Biochemist: The target is a bacterial TRASH domain-containing protein: MITDPVCGKRINRGKAHAVVEHEGVAYSLCCPLCQAEFERNPRTYAKPALGEKARKKPDRHPYRGQ

The starting binder is an antibody Fv, numbered sequentially along each chain: VH: QVQLVQSGAEVKKPGASVKVSCKASGYTFTRSVIHWVRQAPGQGLEWMGEIAVRFGLTNYNEKFKSRVTMTRDTSTSTVYMELSSLRSEDTAVYYCARTEVDTPDVLWGQGTTVTVSS VL: DIQMTQSPSSLSASVGDRVTITCRASQGIRDDLAWYQQKPGKAPKLLIYSASSLATGVPSRFSGSGSGTDFTFTISSLQPEDIATYYCQQDYDDPLTFGQGTKLEIK

In silico complex, binder last:
Amino acid sequence: MITDPVCGKRINRGKAHAVVEHEGVAYSLCCPLCQAEFERNPRTYAKPALGEKARKKPDRHPYRGQ
Amino acid sequence: QVQLVQSGAEVKKPGASVKVSCKASGYTFTRSVIHWVRQAPGQGLEWMGEIAVRFGLTNYNEKFKSRVTMTRDTSTSTVYMELSSLRSEDTAVYYCARTEVDTPDVLWGQGTTVTVSS
Amino acid sequence: DIQMTQSPSSLSASVGDRVTITCRASQGIRDDLAWYQQKPGKAPKLLIYSASSLATGVPSRFSGSGSGTDFTFTISSLQPEDIATYYCQQDYDDPLTFGQGTKLEIK
């Protein structure tokens, strides 16, 4: 289960209404109302402990010079 | 000081309904989830469902889904759990419990005894 | 539904003893496990959340460990006030479910 940062409802993974990324963290929202509220005020609700780190895409070895 | 205060004991006949209230302190109520957990005499704990207070969103244990309704009144900081079509096996202590976004703590009400007897 | 099976169902121990209670989930639940204490006539009290994290104000003699399906709750040195029934509870998937309980008595 993961917690909706707006209303506190616990959500089964894969059953969230929406997943919204903020500053590298993915947040699960249980309904359109919570999604809208999060997107309006992300800093009010975005606490990294409530989300999951966004999965980084694998680096493309042939195209990635450092 | 935050407390959950539940309504008093109820005695009901089979087929009736019961509505238990759970009153929370103040304005911290809106970012809370209120859970309902019951305990039959001499038995363990059974989760009945929850209500996320902000928008009144509910999640019921399928076992109770056809008979349970959870509602809230944000103006009085109160949550209600109504269980219909009561049976003798619904005799239990009914607890409300609060979880909230900002703390791992869980706050419990004192419990409400519901007795269903012929 | 995820079934939570506690062992033992009851036990008796002396003050100062180390007490261990186990909880097994019917499927993997990661670390989404809590331990509750319930004294007679009282509401449950959260002791451990996320399998191993101590809740606010809970004495350090209480601890939890495990992940996946097998979890352990330990009282390092039993005190008289620890007479209670102990429950594990998963919050990995709906419905939330509790173990059957372990009744702890002091002798």
């Amino acid at each position: 289960m993961i917690t909706d940062p707006v209303c506190g409802k616990r959500i089964n993974r894969g059953k969230a209404h929406a997943v919204v990324e903020h500053e590298g963290v993915a947040y699960s929202l249980c309904c359109p109302l919570c999604q809208a509220e999060f997107e309006r005020n992300p800093r009010t609700y975005a606490k990294p402990a409530l989300g999951e780190k966004a999965r980084k895409k694998p680096d493309r070895h042939p195209y990635r010079g450092q | 000081q935050v407390q959950l205060v539940q309504s008093g004991a109820e005695v009901k006949k089979p087929g009736a309904s019961v509505k238990v209230s759970c009153k929370a302190s103040g304005y911290t109520f809106t970012r809370s989830v209120i859970h309902w957990v019951r305990q039959a005499p001499g038995q363990g704990l059974e989760w009945m469902g929850e209500i996320a207070v902000r928008f009144g969103l509910t999640n019921y244990n399928e076992k109770f889904k056809s008979r349970v309704t959870m509602t809230r009144d944000t103006s009085t900081s109160t949550v209600y759990m109504e269980l219909s079509s009561l049976r003798s096996e619904d005799t239990a202590v009914y607890y409300c419990a609060r979880t909230e976004v900002d703390t791992p703590d869980v706050l419990w009400g004192q419990g409400t005894t519901v007795t269903v007897s012929s | 539904d995820i079934q939570m099976t506690q062992s033992p169902s009851s036990l008796s121990a002396s003050v100062g003893d180390r007490v261990t209670i186990t909880c097994r989930a019917s499927q993997g639940i990661r670390d989404d496990l809590a331990w509750y204490q319930q004294k007679p006539g009282k509401a449950p009290k959260l002791l451990i959340y996320s399998a191993s994290s101590l809740a606010t104000g809970v004495p350090s003699r209480f601890s939890g460990s495990g992940s996946g399906t097998d979890f352990t709750f330990t009282i390092s040195s039993l005190q008289p006030e620890d007479i209670a029934t102990y429950y594990c509870q998963q919050d990995y998937d709906d419905p939330l479910t509790f173990g059957q309980g372990t009744k702890l008595e002091i002798k």

Where does it sit?

Structural biologist: VH covers the target's Pro5 to Gly8 loop and neighbouring helical residues, including Leu33, Glu37, Tyr45 and Leu50. VL meets target Arg10 and Asn12. All structures and changes in binding here are computed, not measured.

Biochemist: Call the best design so far the template. What happens with VH R54M and VL A55I?

Structural biologist: Predicted binding is improved, and both mutations enter the template. In CDR-H2, VH Arg54 forms a salt bridge with target Glu37 and a hydrogen bond with Tyr45. Methionine gives these up and rests against target Val6 and Cys7, while VH Arg31 settles against Tyr45. A nonpolar chain may suit that patch, though VL Ile55, despite lacking steady contact, could contribute.

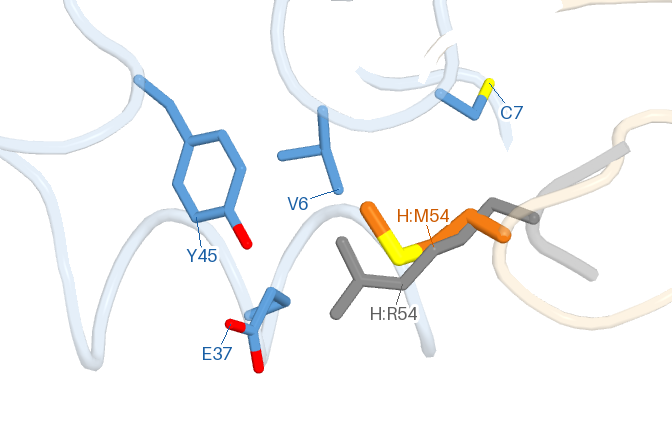
VH R54M, with the old side chain gray, the new one orange, and target Val6, Cys7, Glu37 and Tyr45 blue. These views use one predicted model apiece and draw its polar contacts as dashes; the text follows the consensus of the predictions, so the two can differ.

Biochemist: What about VH E100G, in CDR-H3?

Structural biologist: It is predicted to be beneficial and is kept. The glutamate has no stable partner, glycine only grazes target Thr3, and VH Asp102 loses its salt bridge to target Lys47. The contacts don't explain the gain; perhaps glycine lets the loop sit more comfortably.

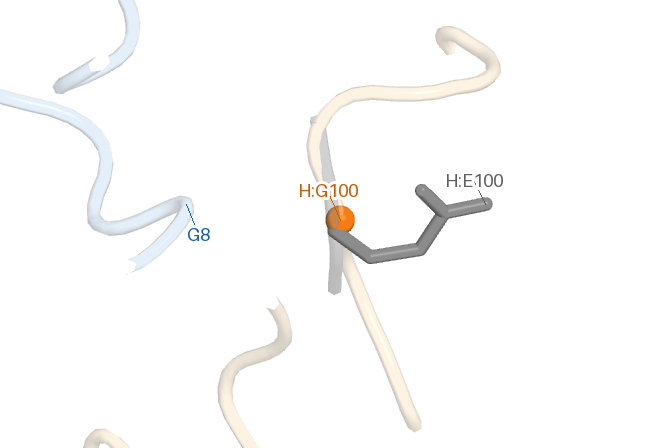
VH E100G beside target Gly8.

Biochemist: And VH L57Y with VL D91E?

Structural biologist: Predicted binding is weaker, so the template stands. VH Leu57 lies against target Cys31, whereas tyrosine finds no lasting contact. In CDR-L3, glutamate trades aspartate's salt bridge with target Arg10 for packing against Met1. Either loss could matter.

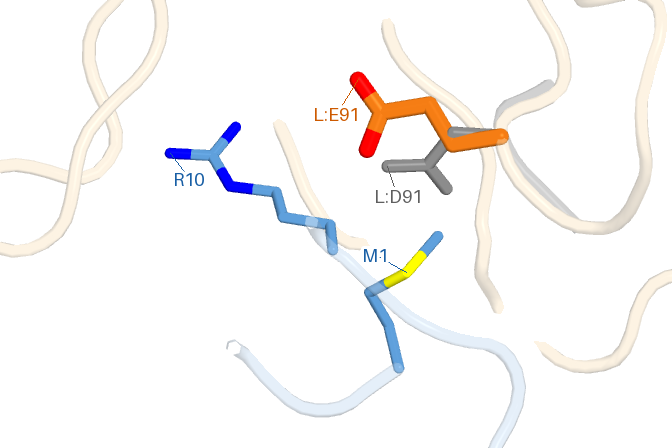
VL D91E with target Met1 and Arg10.

Biochemist: The next step combines VH S32N and E50P with VL D91E and Y92H.

Structural biologist: It is predicted to impair binding severely and is dropped. In the template, VH Ser32 and VL Tyr92 make backbone hydrogen bonds to target Cys7 and Asn12, while the two acids pair with Lys9 and Arg10. The mutant cannot be placed reliably, so its contacts are unknown. Proline might distort the strand leading into CDR-H2.

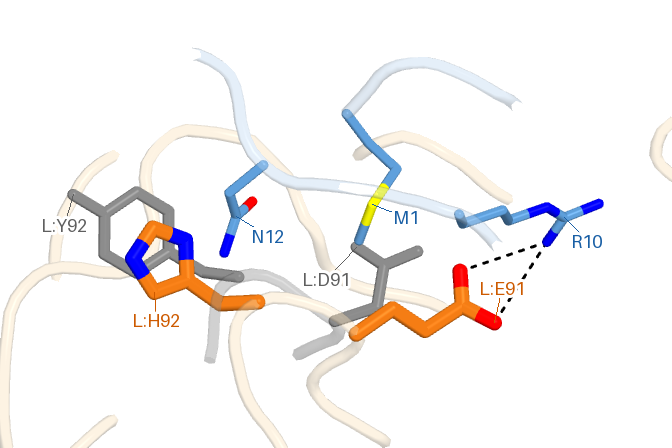
VL D91E and Y92H near target Met1, Arg10 and Asn12.

Biochemist: How does VH F55H fare alone?

Structural biologist: It is expected to reduce affinity, so phenylalanine stays. That CDR-H2 ring lies across target Leu33, Cys34 and Glu37, while histidine contacts Cys7 instead. The smaller, more polar ring probably covers the helix less well.

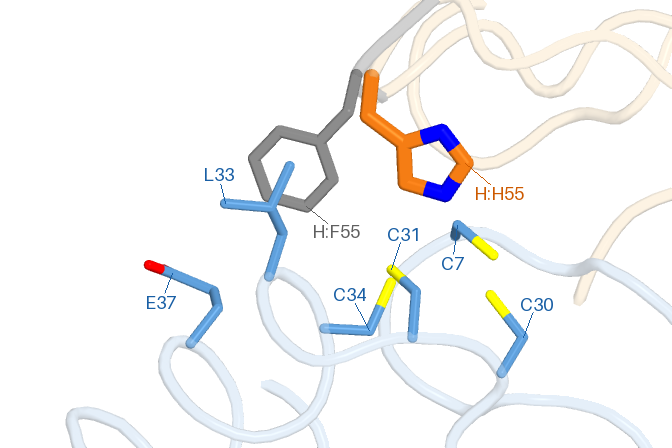
VH F55H with target Cys7, Leu33, Cys34 and Glu37.

Biochemist: And VL R30Y, in CDR-L1?

Structural biologist: Predicted binding is essentially unchanged, and it isn't adopted. Tyrosine removes a positive charge near target Arg13 but gains no steady contact, suggesting that the repulsion costs little.

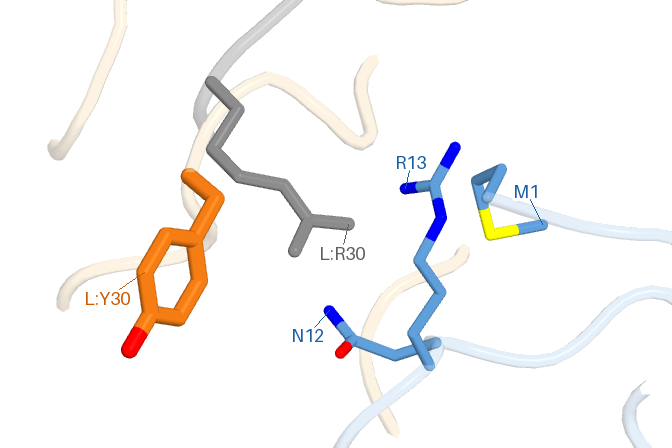
VL R30Y near target Met1, Asn12 and Arg13.

Biochemist: What of VH R31S and V101I with VL D93N?

Structural biologist: Predicted binding is much weaker, and none is kept. VH Arg31 hydrogen-bonds to the target's Pro5 backbone and leans on Tyr45; serine merely brushes the loop, and VH Ser32 loses its bond to Cys7. VH Ile101 keeps target Leu50 but loses Pro5. VL Asn93 exchanges a salt bridge with target Lys15 for a hydrogen bond to Asn12. These losses may add up.

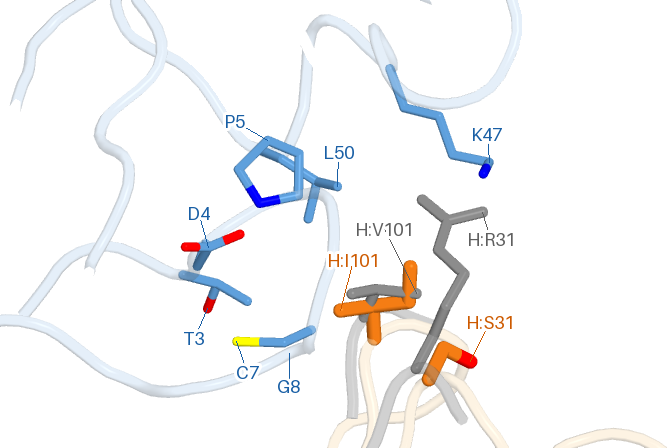
VH V101I and R31S around target Pro5, Cys7, Gly8 and Leu50.

Biochemist: Suppose the mutations are VH E50D and VL D93E.

Structural biologist: The pair is predicted to be deleterious and is set aside. The respective salt bridges to target Lys9 and Lys15 both survive, so the contacts offer no explanation. Side-chain length may affect their geometry.

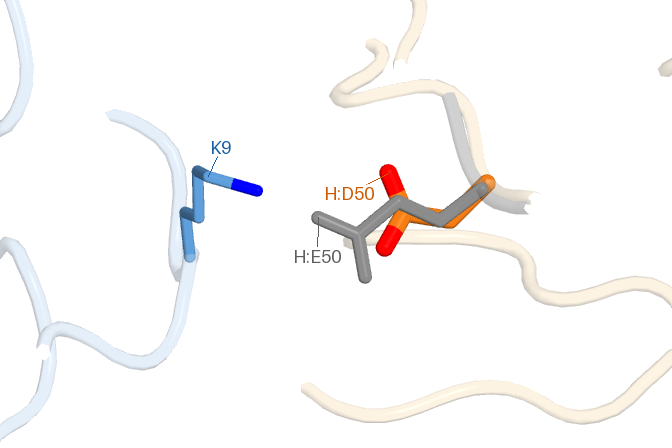
VH E50D beside target Lys9.

Biochemist: What follows from VH F55Y and G100D?

Structural biologist: Predicted binding is reduced, leaving the template as it is. Tyrosine keeps target Leu33 and Cys34 but loses Glu37, and aspartate finds no partner. The binder shifts, regaining the salt bridge to target Lys47 and some packing, but losing the Cys7 backbone bond, the VH Glu50 bridge to Lys9 and VH Val101's contact with Pro5. Either mutation could drive the shift.

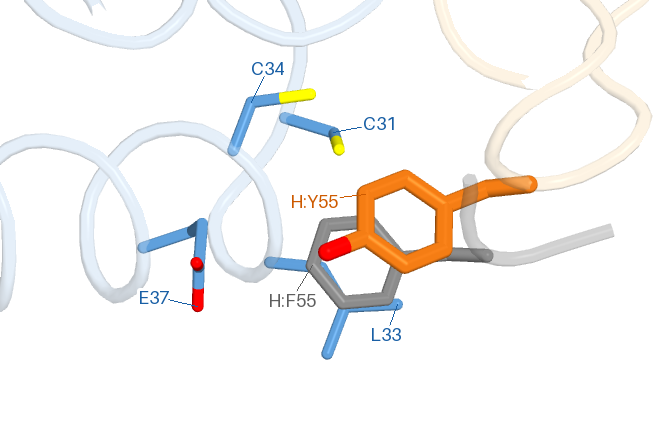
VH F55Y with target Cys31, Leu33, Cys34 and Glu37.

Biochemist: And VH A52I with VL D32G and D91E?

Structural biologist: This step is expected to enhance affinity and becomes the template. Isoleucine packs against target Cys7, which alanine hardly reaches. VL Gly32 gives up aspartate's hold on target Met1, but VL Asp31, Ser50 and Glu91 now engage it, Glu91 at the expense of the Arg10 salt bridge. VH Thr99 also bonds to the target's Gly8 backbone. Both fuller packing and the rearrangement may help.

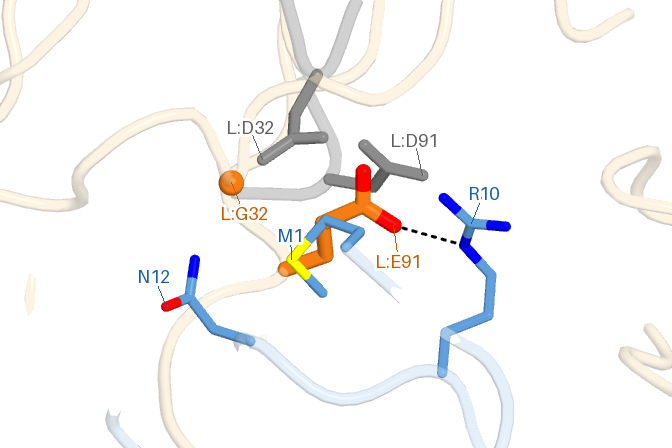
VL D91E and D32G near target Met1, Arg10 and Asn12.

Biochemist: How about VH R31I and I52Y with VL R30N and D94Y?

Structural biologist: Predicted binding is greatly reduced, so all are discarded. VH Ile31 still meets target Tyr45 but loses the Pro5 hydrogen bond, and VL Tyr94 replaces a salt bridge to Lys9 with a hydrogen bond. VH Tyr52 adds packing against target Lys9 and Cys30, and VL Asn30 bonds to Asn12, apparently without compensating.

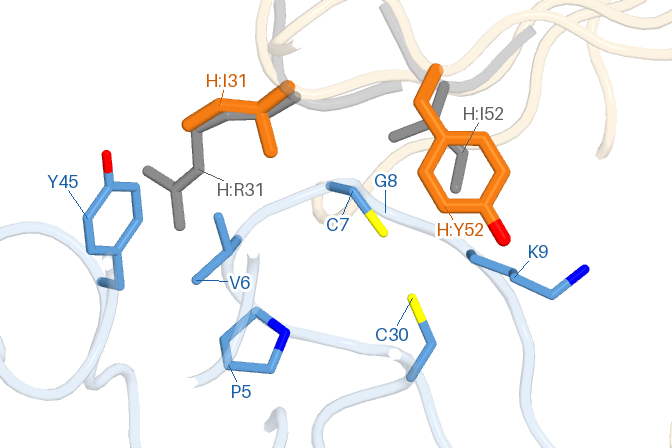
VH R31I and I52Y with target Pro5, Cys7, Lys9, Cys30 and Tyr45.

Biochemist: What do VH M54L and VL R30Y do?

Structural biologist: Together they are predicted to be neutral, and the template holds. Leucine only skims target Val6 and Tyr45, where methionine packs, and tyrosine sits more loosely than arginine against Asn12. The contacts don't reveal why this costs so little.

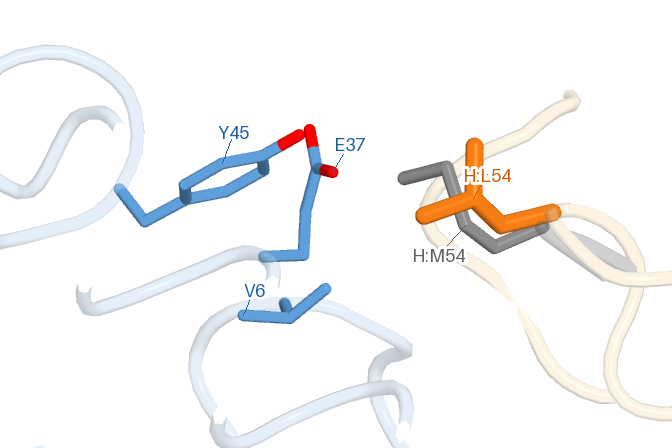
VH M54L near target Val6, Glu37 and Tyr45.

Biochemist: And the reversion VL G32D by itself?

Structural biologist: It is predicted to impair binding, so glycine stays. Aspartate regains packing and a backbone hydrogen bond with target Met1, but VL Asp31 and Ser50 lose that residue, and VH Thr99 loses Gly8. In this background, neighbouring side chains may compete for Met1.

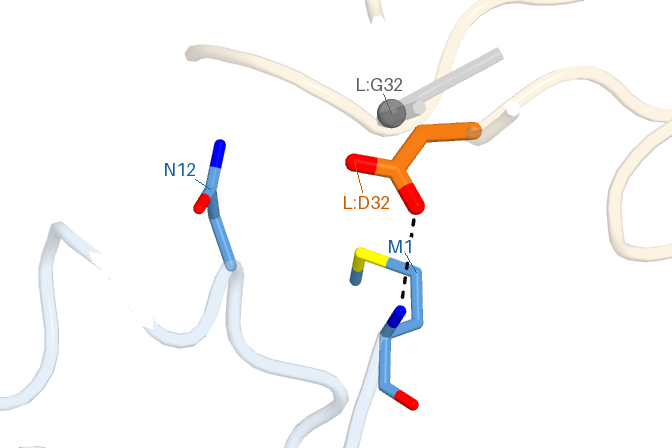
VL G32D beside target Met1 and Asn12.

Biochemist: What does VH V101A do in CDR-H3?

Structural biologist: Predicted binding is weaker, and valine remains. It spans target Pro5 and Leu50, whereas alanine reaches only Pro5. VH Thr99 also loses its bond to target Gly8, and VL Glu91 its packing against Met1. A single methyl group is probably too small to bridge the two nonpolar residues.

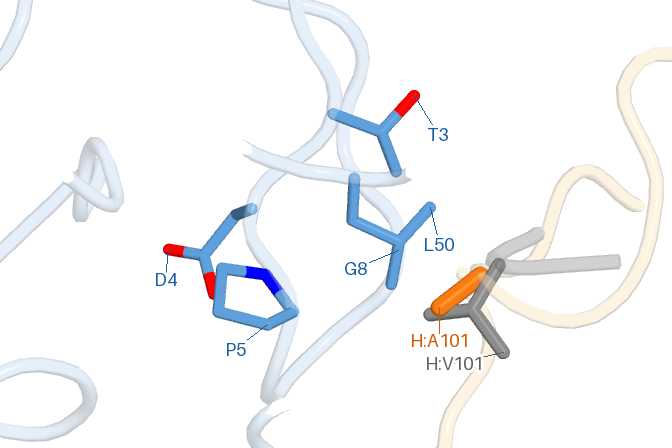
VH V101A with target Pro5, Gly8 and Leu50.

Biochemist: What about VH V33T with VL R30E, D31E and G32D?

Structural biologist: Predicted binding is stronger, and all are carried forward. In CDR-H1, threonine retains valine's packing against target Lys9 and adds hydrogen bonds to the Cys7 backbone; it has nearly the same shape, with a hydroxyl in place of a methyl. VH Arg31 gains a bond to the target's Thr44 backbone. VL Glu31 withdraws from target Met1 and Asn12, while VL Asp32 covers Met1 and joins VL Glu30 in bonding to Asn12. Since G32D alone is predicted to be deleterious, its companions seem to accommodate or outweigh it.

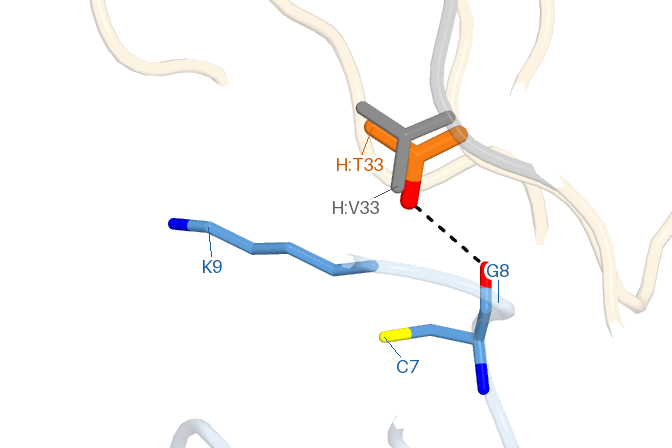
VH V33T beside target Cys7, Gly8 and Lys9.

Biochemist: And VH V101L and D102Y with VL D32G?

Structural biologist: The combination is expected to reduce affinity sharply and is not kept. Leucine covers target Pro5 and Leu50 as valine does, and VH Tyr102 rests on target Lys47 and Leu50, where aspartate has no lasting partner. But VL Gly32 loses both target Met1 and Asn12, and VH Arg31 loses its bond to Thr44. Glycine may be costly now that VL position 31 no longer holds Met1 and Asn12, or the bulkier CDR-H3 may fit poorly.

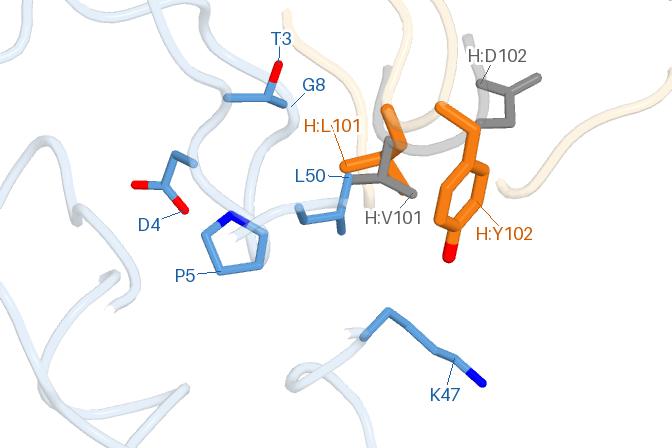
VH V101L and D102Y with target Pro5, Lys47 and Leu50.

Biochemist: How does VL S50T, in CDR-L2, compare?

Structural biologist: Predicted binding is about unchanged, so the template keeps serine. Both side chains only brush target Met1, and the extra methyl adds no packing. VH Asp105 loses a backbone hydrogen bond to target Arg10, apparently at little cost.

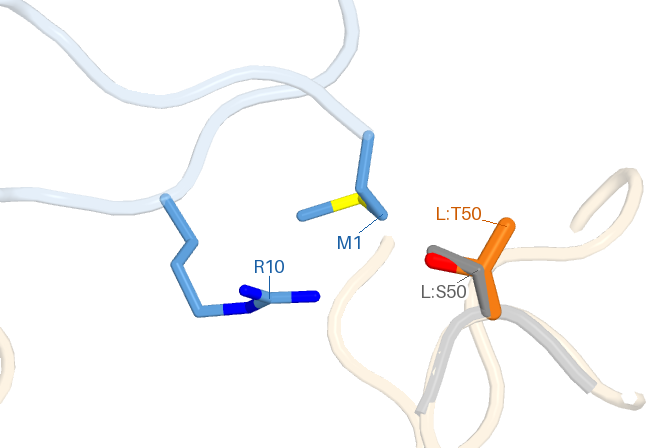
VL S50T near target Met1 and Arg10.

Biochemist: What comes of VH S32G with VL D32E, S50P and E91Y?

Structural biologist: It is predicted to be strongly deleterious, and the template stands. VH Gly32 preserves the backbone bond to target Cys7. VL Glu32 and Pro50 engage target Met1, but VL Tyr91 loses it. Neither VL Glu30 nor Glu32 hydrogen-bonds to target Asn12, and VH Arg31 again lets go of Thr44. New packing by VL Tyr49 and VH Thr99 seems not to make up for these losses, though no single mutation can be blamed.

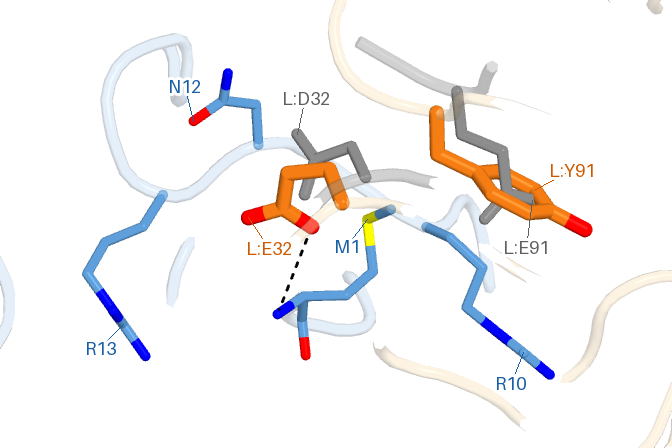
VL D32E and E91Y near target Met1, Arg10, Asn12 and Arg13.

Biochemist: Which design is best overall?

Structural biologist: The one carrying VH V33T, A52I, R54M and E100G with VL R30E, D31E, A55I and D91E; VL position 32 is back to aspartate. Its predicted binding is far stronger than the starting design's, and its interface is modelled with confidence. Its sequence is: VH: QVQLVQSGAEVKKPGASVKVSCKASGYTFTRSTIHWVRQAPGQGLEWMGEIIVMFGLTNYNEKFKSRVTMTRDTSTSTVYMELSSLRSEDTAVYYCARTGVDTPDVLWGQGTTVTVSS VL: DIQMTQSPSSLSASVGDRVTITCRASQGIEEDLAWYQQKPGKAPKLLIYSASSLITGVPSRFSGSGSGTDFTFTISSLQPEDIATYYCQQEYDDPLTFGQGTKLEIK

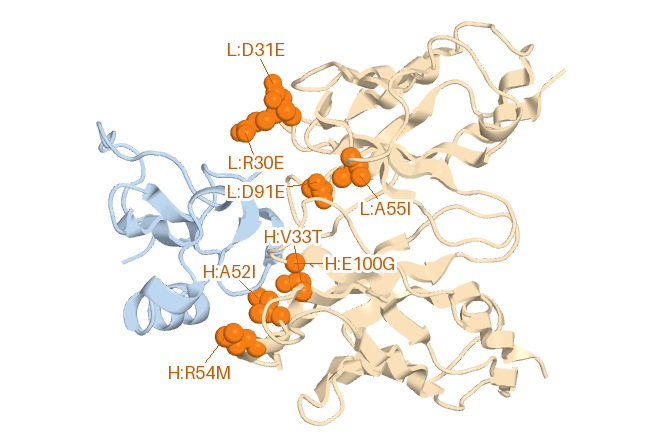
The whole final complex, with the target pale blue, the binder pale orange, and side chains that differ from the start as orange spheres.

Biochemist: So what does this target want from a binder?

Structural biologist: The predictions favor hydrogen bonds to the backbone of its Pro5 to Gly8 loop, supplied by VH Arg31, Thr33, Thr99 and the main chain of VH Ser32. Around these they favor nonpolar side chains of fitting size: VH Ile52 on target Cys7, methionine or leucine at VH 54 near target Val6 and Tyr45, VH Phe55 across the Leu33 to Glu37 helix, and VH Val101 between target Pro5 and Leu50. Glycine is preferred at VH 100.

The polar part of the site favors acids: VH Glu50 for target Lys9, VL Asp93 for target Lys15, and VL Glu30 and Asp32 for target Asn12. VL Asp32 and Glu91 also cover target Met1, though the preference at VL 32 appears to depend on the surrounding sequence.

The predictions argue against histidine at VH 55, alanine at VH 101 and an acid at VH 100. Less certainly, because those mutations come in groups, they disfavor replacing VH Arg31, enlarging VH Val101, or altering the acids that pair with the target's Lys9 and Lys15. They also caution against bulky rings that add packing at the price of existing hydrogen bonds.